# Substitutions in a minibinder against Mini-ribonuclease 3

A tyrosine stands out at this site on Mini-ribonuclease 3 from Eubacteriales, because it offers both an aromatic ring to pack against and a chance to form hydrogen bonds. The starting minibinder, 74 residues long, uses both as it lays two helices across the target.

Target sequence: MLVAIGAQEARLKNPLVLAYIGDSVYDLYVRTVLVKKSRQQVNALNQRASNVVNARAQAQAVAMLEECLTEEERDIVRRGRNAHPGTVAKNMSVADYKRATGLEALIGYHYLAGNYERLEELMQKIIEKFGV

Starting binder: MSSPEEEIAEFLSEYYPAFRRSFLKLFEYLLEHFEEDGGDDEEALKFLLEAFLKHAKEMEGLYEEGLREKAKKS

Predicted structure:
């Protein structure tokens, strides 16, 4: 599997750095699953990917995962959720945006820590939730 | 304090060479586990490659920005 910076160093990173990494990892994972499970054209695949990777979908995903997270994982999610100011300048739900950032921080953490089996376990639960 | 972009650029300035190898291996892993069914293989590969390159290009840009900021402080 892939090598990263290790769990101790990853835990110390700014949660917004973790979320930035997690955004890319989450997006690529979702898109890969879509092509494995679907024989659709690119336009349809892009639409389906959008439905899973948006902030509202991510907020729903992390809420579903909460009960199966370890204390360490809940701490990472909480830190990502609380990393931004409490207000949103546009018509975006503040709660959805913050929870999505929490999910992305969790994904980024596991990726950088090298916890790939746990990462896949969490992603599979998300994939099942959205019927991908 | 520092903006999120500045924090990300600083992270990448230190870790991007190692991270890039890990990110590329993640992409190779995902492609290796891709199941082909014939008629959509080229479209599927294009779909995944475009997403990977978009993310990789963005990260490389922030890495270069982080290196420039680091050089100013040397």
């Amino acid at each position: 599997m892939l090598v990263a910076i290790g769990a101790q160093e990853a835990r110390l990173k700014n949660p917004l750095v973790l979320a930035y990494i997690g955004d890319s990892v989450y997006d690529l994972y979702v898109r890969t699953v879509l092509v494995k499970k679907s024989r659709q054209q690119v336009n349809a695949l892009n639409q389906r990917a959008s439905n899973v990777v948006n902030a509202r979908a991510q907020a729903q995903a992390v809420a579903m995962l909460e009960e199966c997270l370890t204390e360490e994982e809940r701490d990472i999610v909480r830190r990502g959720r609380n990393a931004h100011p409490g207000t949103v300048a546009k018509n975006m739900s503040v709660a959805d945006y913050k929870r999505a950032t929490g999910l992305e921080a969790l994904i980024g953490y596991h990726y950088l820590a090298g916890n790939y089996e746990r990462l896949e376990e969490l992603m599979q639960k998300i994939i099942e939730k959205f019927g991908v | 304090m520092s903006s999120p972009e500045e924090e990300i650029a600083e992270f990448l300035s230190e870790y991007y060479p190692a991270f890039r190898r890990s990110f590329l291996k993640l992409f190779e892993y995902l492609l290796e586990h891709f199941e082909e069914d014939g008629g959509d293989d080229e479209e599927a590969l294009k779909f995944l490659l475009e997403a990977f390159l978009k993310h990789a290009k963005e990260m490389e840009g922030l890495y270069e920005e982080g290196l420039r900021e680091k050089a100013k402080k040397s």

That tyrosine is the target's Tyr111. Every structure here is computed, and every effect reflects how a model rates the predicted interface, with nothing measured. Each trial makes one substitution in the incumbent, the best binder design so far.

## Trial 1: Ala44 to Lys

Binder Ala44, in the second helix, rests against target Val35. What happens when lysine takes its place?

Result: Predicted binding is greatly reduced, and no reliable bound arrangement emerges. A long, charged side chain probably fits poorly against the nonpolar valine.

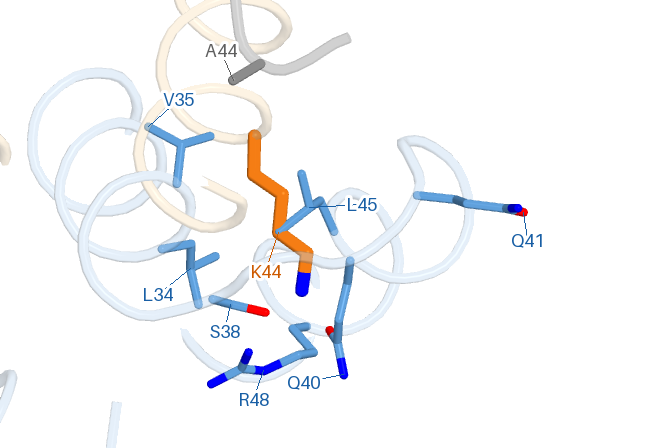
Ala44 (gray) to Lys (orange), overlaid on the earlier design's pose, with target residues including Val35 and Leu45 in blue. Only one of the repeated predictions is pictured each time, with dashes for its possible hydrogen bonds; some don't hold up in repeat predictions, and the text doesn't count them.

## Trial 2: Glu7 to Met

In the first helix, binder Glu7 touches target Asn14 and hydrogen-bonds to it. How does methionine fare here?

Result: The substitution is predicted to be highly deleterious, leaving the binder's placement uncertain. A nonpolar side chain may be a poor neighbour for the asparagine's amide.

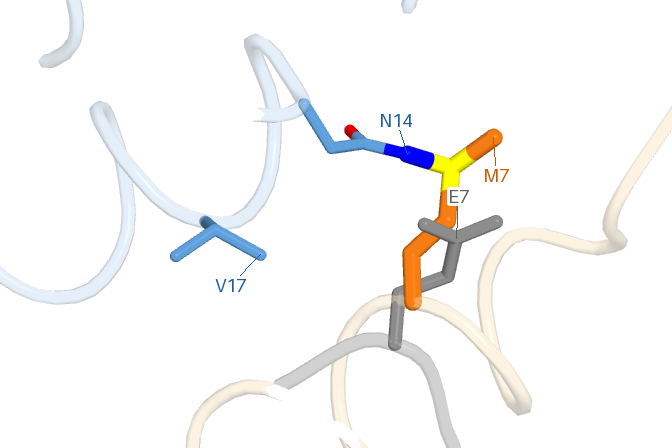
Glu7 to Met, beside target Asn14 and Val17.

## Trial 3: Leu26 to Phe

Binder Leu26, in the first helix, lies against target Val25 and Tyr111. What does an aromatic ring do there?

Result: Predicted binding is greatly improved, and this design becomes the incumbent. Phe26 keeps both partners and reaches target Met1, suggesting that the ring fills this hydrophobic patch more completely. Elsewhere, binder Leu31 gains a backbone hydrogen bond to target Lys36, while binder Glu7 loses its bond to target Asn14 and binder Glu43 loosens from target Val42.

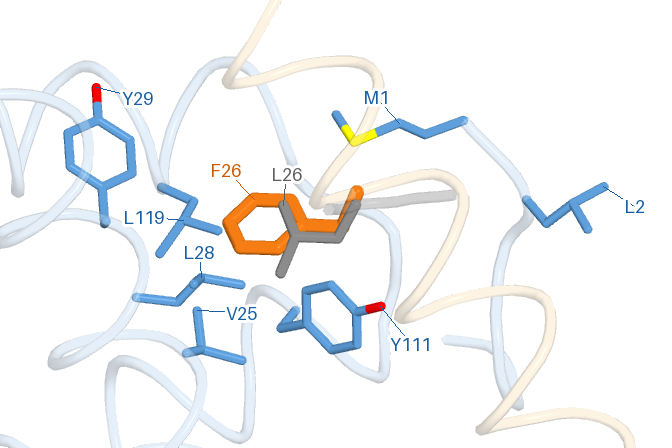
Leu26 to Phe, among target residues including Met1, Val25 and Tyr111.

## Trial 4: Glu58 to Lys

Binder Glu58, in the second helix, only grazes target Tyr20. Does reversing its charge matter?

Result: Predicted binding is reduced. The lysine brushes target Tyr20 and Asp23 without forming a salt bridge, and these faint contacts do not explain the decline.

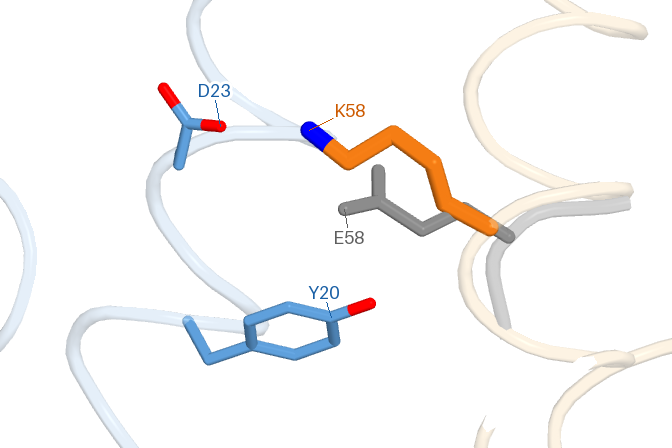
Glu58 to Lys, near target Tyr20 and Asp23.

## Trial 5: Leu30 to His

Late in the first helix, binder Leu30 nestles against target Leu28, Tyr29 and Thr32. How does histidine compare?

Result: It is predicted to be severely damaging. Of those partners, His30 keeps only Thr32, probably because its polar ring suits the largely nonpolar patch poorly. A few contacts form elsewhere, but hydrogen bonds to target Glu120 and Lys36 disappear.

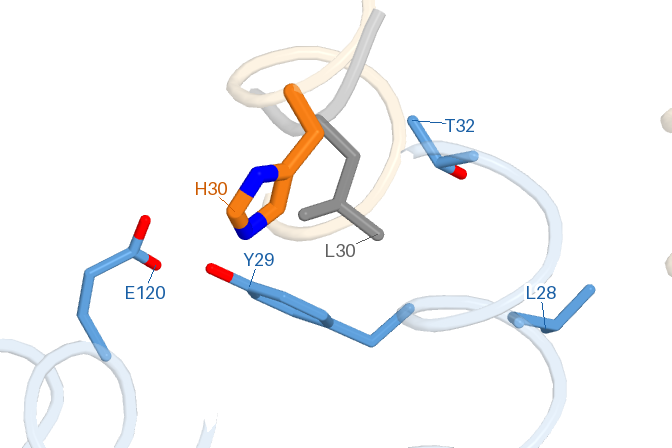
Leu30 to His, with target Leu28, Tyr29, Thr32 and Glu120.

## Trial 6: Glu43 to Pro

Binder Glu43, in the second helix, now makes only glancing contact with target Val42. What follows from putting proline there?

Result: Predicted binding is sharply reduced, with no dependable model of the complex. Proline lacks a backbone amide hydrogen and may distort the helix, although losing the charge could also matter.

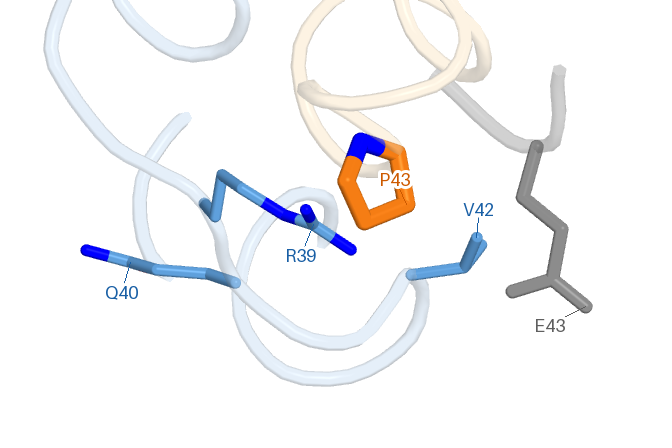
Glu43 to Pro, overlaid on the earlier design's pose near target Arg39, Gln40 and Val42.

## Trial 7: Phe52 to Trp

From the second helix, binder Phe52 presses on target Leu28. What does a larger ring bring?

Result: Tryptophan is predicted to be strongly deleterious. It still meets target Leu28, but binder Leu30 loses contact with that leucine, while binder Glu43 engages target Val42. The added bulk may shift the neighbouring packing.

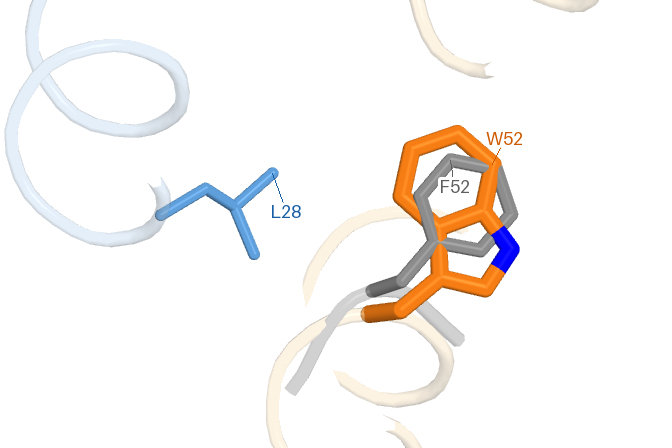
Phe52 to Trp, beside target Leu28.

## Trial 8: Tyr15 to Phe

Binder Tyr15, in the first helix, contacts target Ile5, Glu9 and Lys13, hydrogen-bonding to the glutamate and lysine. What if its hydroxyl goes?

Result: Predicted binding is probably reduced. Phe15 retains only target Ile5, which suggests that the hydroxyl links this ring to its charged neighbours.

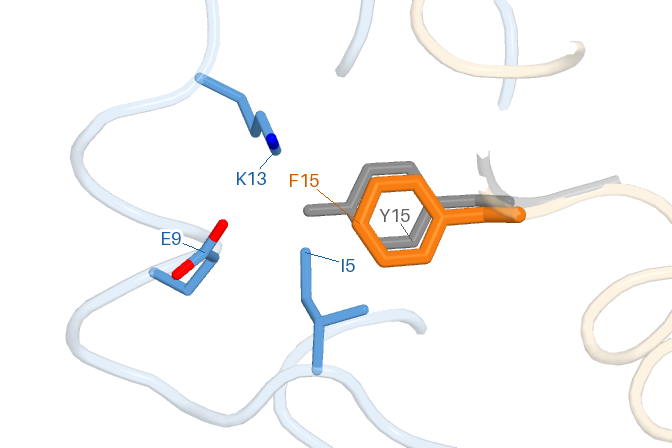
Tyr15 to Phe, with target Ile5, Glu9 and Lys13.

## Trial 9: Glu7 to Ile

In the incumbent, binder Glu7 merely skims target Asn14 and Val17. How does isoleucine do beside that valine?

Result: The substitution is predicted to be very damaging, and the binder cannot be placed with confidence. The incumbent already lacks the hydrogen bond to target Asn14, so its loss cannot be the cause.

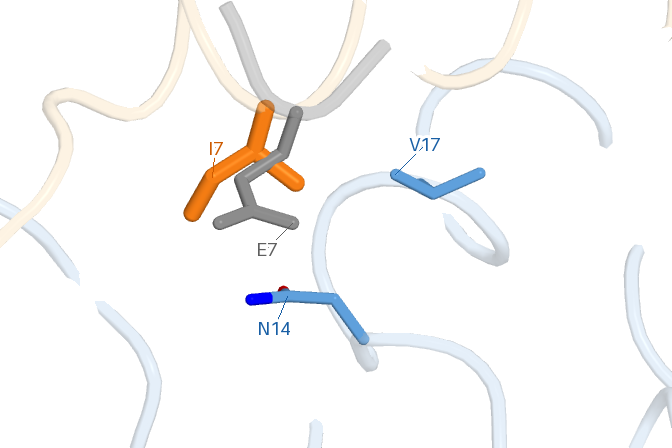
Glu7 to Ile, near target Asn14 and Val17.

## Trial 10: Glu7 to Val

What about the smaller valine in place of binder Glu7, with its light touch on target Asn14 and Val17?

Result: Again predicted binding is greatly reduced and the complex is uncertain. Methionine, isoleucine and valine all behave alike, hinting that polarity or charge matters here in a way the contacts do not reveal.

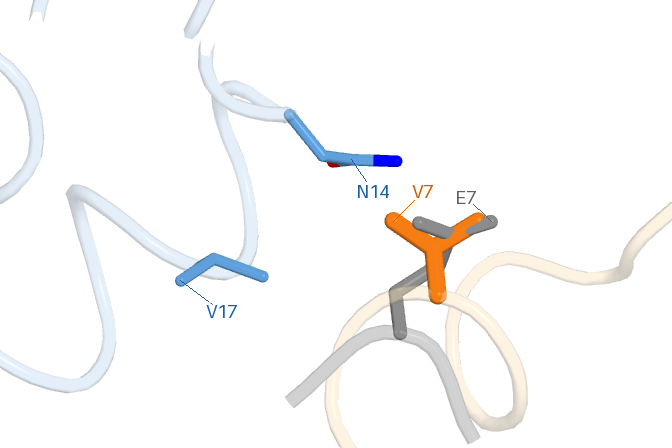
Glu7 to Val, near target Asn14 and Val17.

## Trial 11: Glu58 to Thr

Binder Glu58 scarcely reaches target Tyr20. What is the effect of a short, uncharged threonine?

Result: A strongly deleterious effect is predicted, with no trustworthy pose. Both lysine and threonine remove a negative charge that may be useful, and threonine's branching near the backbone may also weaken the helix.

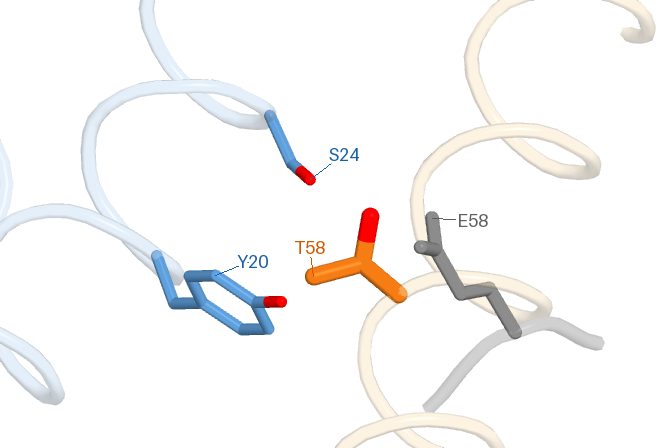
Glu58 to Thr, with target Tyr20 and Ser24.

## Trial 12: Phe47 to Glu

Binder Phe47, in the second helix, sits against target Arg31, Val35, Leu45 and Asn46. How does a carboxylate fare near that arginine?

Result: Predicted binding is greatly reduced, and no convincing docked structure appears. Any attraction to the arginine apparently cannot replace the ring's broad nonpolar surface.

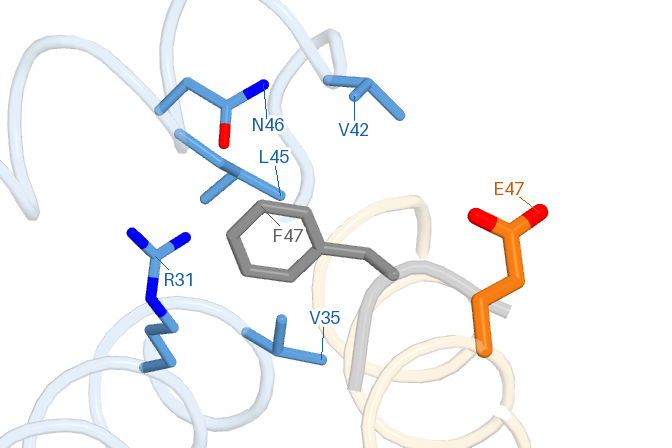
Phe47 to Glu, overlaid on the earlier design's pose among target Arg31, Val35, Val42, Leu45 and Asn46.

## Trial 13: Phe26 to Ile

Binder Phe26 touches target Met1, Val25 and Tyr111. What changes with a branched aliphatic side chain?

Result: Isoleucine is predicted to be highly damaging. It keeps only Tyr111 of those partners, and binder Ser22 loses its backbone hydrogen bond to that tyrosine. New bonds to target Asn14 and Val42 do not compensate. Like the original leucine, isoleucine seems to lack the ring's reach.

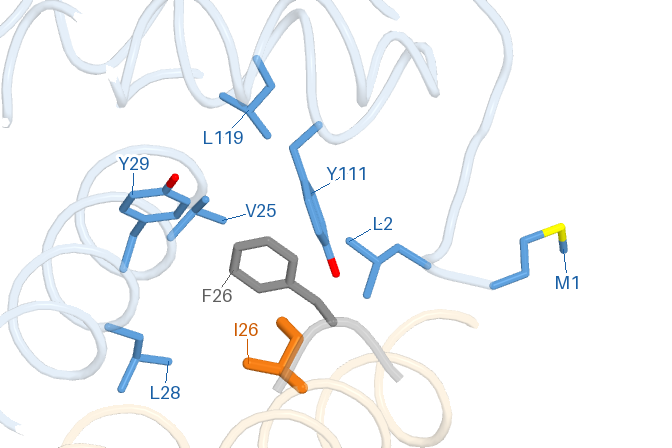
Phe26 to Ile, among target residues including Met1, Val25 and Tyr111.

## Trial 14: Asp37 to Asn

Binder Asp37, in the loop between the helices, brushes target Lys36. Does removing its charge make a difference?

Result: Predicted binding is essentially unchanged, so the incumbent keeps Asp37. Asparagine touches the lysine just as lightly, suggesting that this charge contributes little.

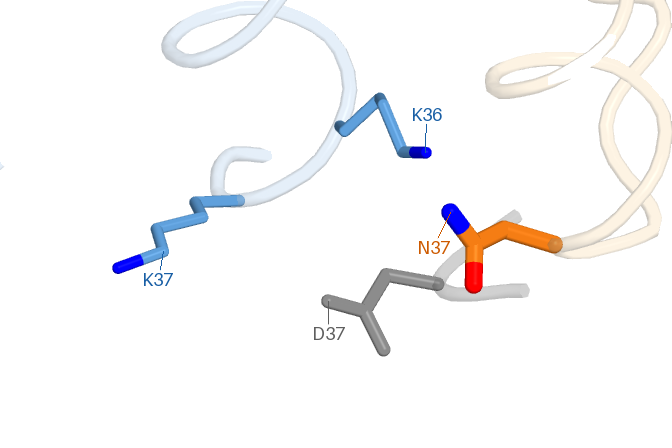
Asp37 to Asn, beside target Lys36 and Lys37.

## Trial 15: Met59 to Phe

Binder Met59, in the second helix, leans on target Tyr20. What comes of exchanging its flexible chain for a rigid ring?

Result: The substitution is predicted to be beneficial, and Phe59 joins Phe26 in the new incumbent. It contacts target Ile21 and Ser24 as well as Tyr20, so broader packing is the likely reason. Binder Glu58 also gains a hydrogen bond to target Tyr20, binder Ile8 trades target Val17 for Ile21, and binder Phe47 parts from target Asn46.

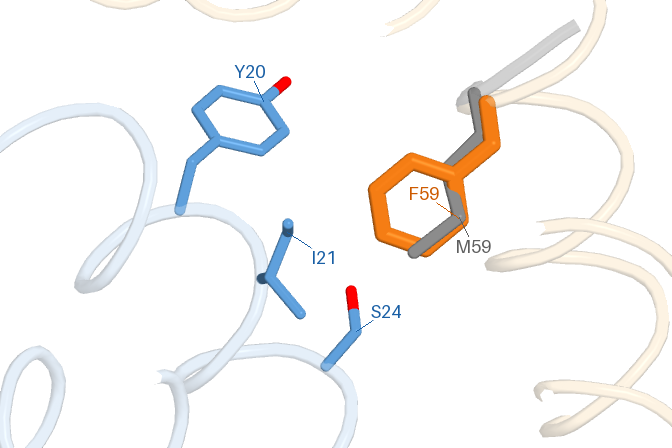
Met59 to Phe, with target Tyr20, Ile21 and Ser24.

## Trial 16: Phe47 to Tyr

Binder Phe47 now lies against target Arg31, Val35, Val42 and Leu45. What does adding a hydroxyl do?

Result: Tyrosine is predicted to be roughly neutral, and the incumbent retains Phe47. The packing persists, and hydrogen bonds form with target Arg31 and Asn46. These may only repay the cost of taking polar groups out of water.

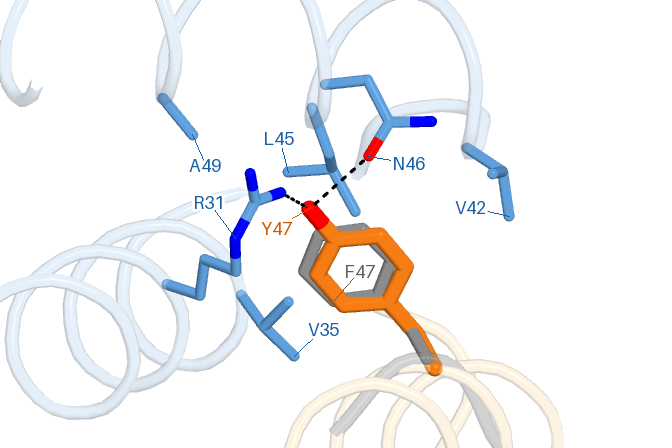
Phe47 to Tyr, among target residues including Arg31, Val35 and Asn46.

## Trial 17: Leu30 to His

Binder Leu30 still meets target Leu28, Tyr29 and Thr32. How does histidine fare with Phe59 present?

Result: Once more, predicted binding is greatly reduced. His30 keeps target Tyr29 and Thr32 but loses Leu28. Binder Asp37 gains a salt bridge to target Lys36, yet binder Leu31 and His33 lose their hydrogen bonds to target Lys36 and Glu120, respectively. Both histidine trials give up target Leu28, which suggests a need for nonpolar packing here.

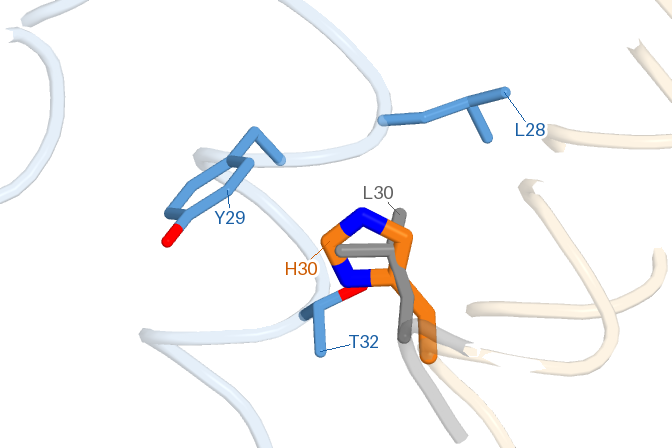
Leu30 to His, with target Leu28, Tyr29 and Thr32.

## Trial 18: Phe59 to Lys

Binder Phe59 covers target Tyr20, Ile21 and Ser24. What happens with lysine, which can also interact with aromatic rings?

Result: It is predicted to be severely deleterious, leaving the bound arrangement in doubt. This uncharged patch accommodates methionine and prefers phenylalanine, so burying a charge there is probably costly.

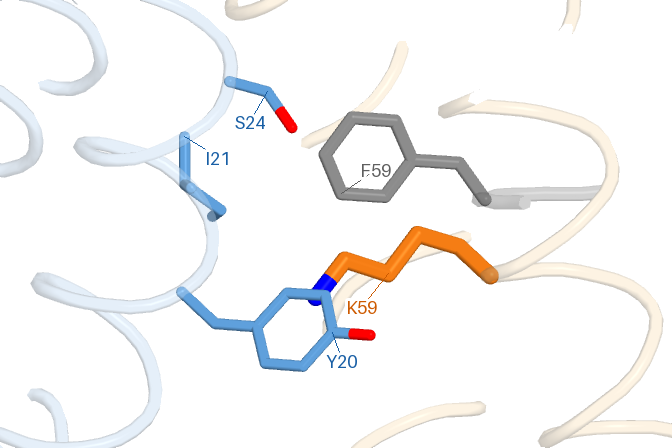
Phe59 to Lys, with target Tyr20, Ile21 and Ser24.

## The resulting design

The best design carries Leu26 to Phe and Met59 to Phe. Its predicted binding is greatly improved over the start, and its interface is modelled with confidence.

Final binder: MSSPEEEIAEFLSEYYPAFRRSFLKFFEYLLEHFEEDGGDDEEALKFLLEAFLKHAKEFEGLYEEGLREKAKKS

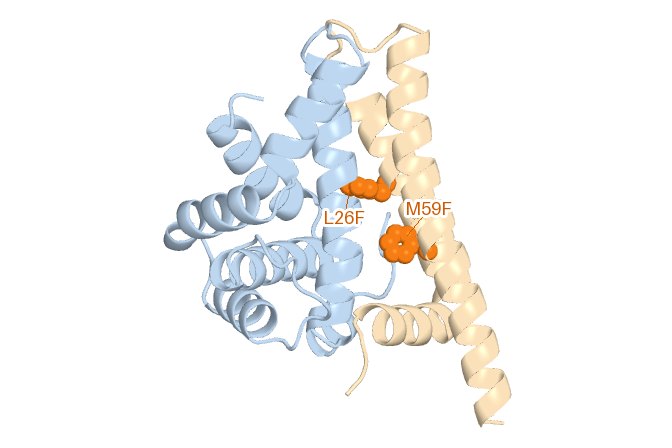
The whole final complex, with the target pale blue, the binder pale orange and the substituted Phe26 and Phe59 as orange spheres.

## What does this target want from a binder?

The predictions favor broad hydrophobic packing from both helices. Phenylalanine suits binder position 26, against target Val25 and Tyr111, and position 59, against target Tyr20, Ile21 and Ser24. Binder position 47 takes phenylalanine or tyrosine beside target Arg31 and Val35. Around target Leu28, binder Leu30 is preferred to histidine, and Phe52 to the bulkier tryptophan.

Polar residues complete the modelled interface. Binder Tyr15 probably needs its hydroxyl for target Glu9 and Lys13, and glutamate is favored over every replacement tried at binder positions 7 and 58. Binder Ser22 hydrogen-bonds to target Tyr111, and binder His55 to target Ser24 and Asp27, although no trial tests either.

The predictions argue against lysine at binder positions 44 and 59, glutamate at 47 and proline at 43. They also favor caution with residues that hardly touch the target: the binder's loop residue Asp37 tolerates asparagine, but every substitution tried at its helical Glu7, Glu43 and Glu58 is predicted to be damaging.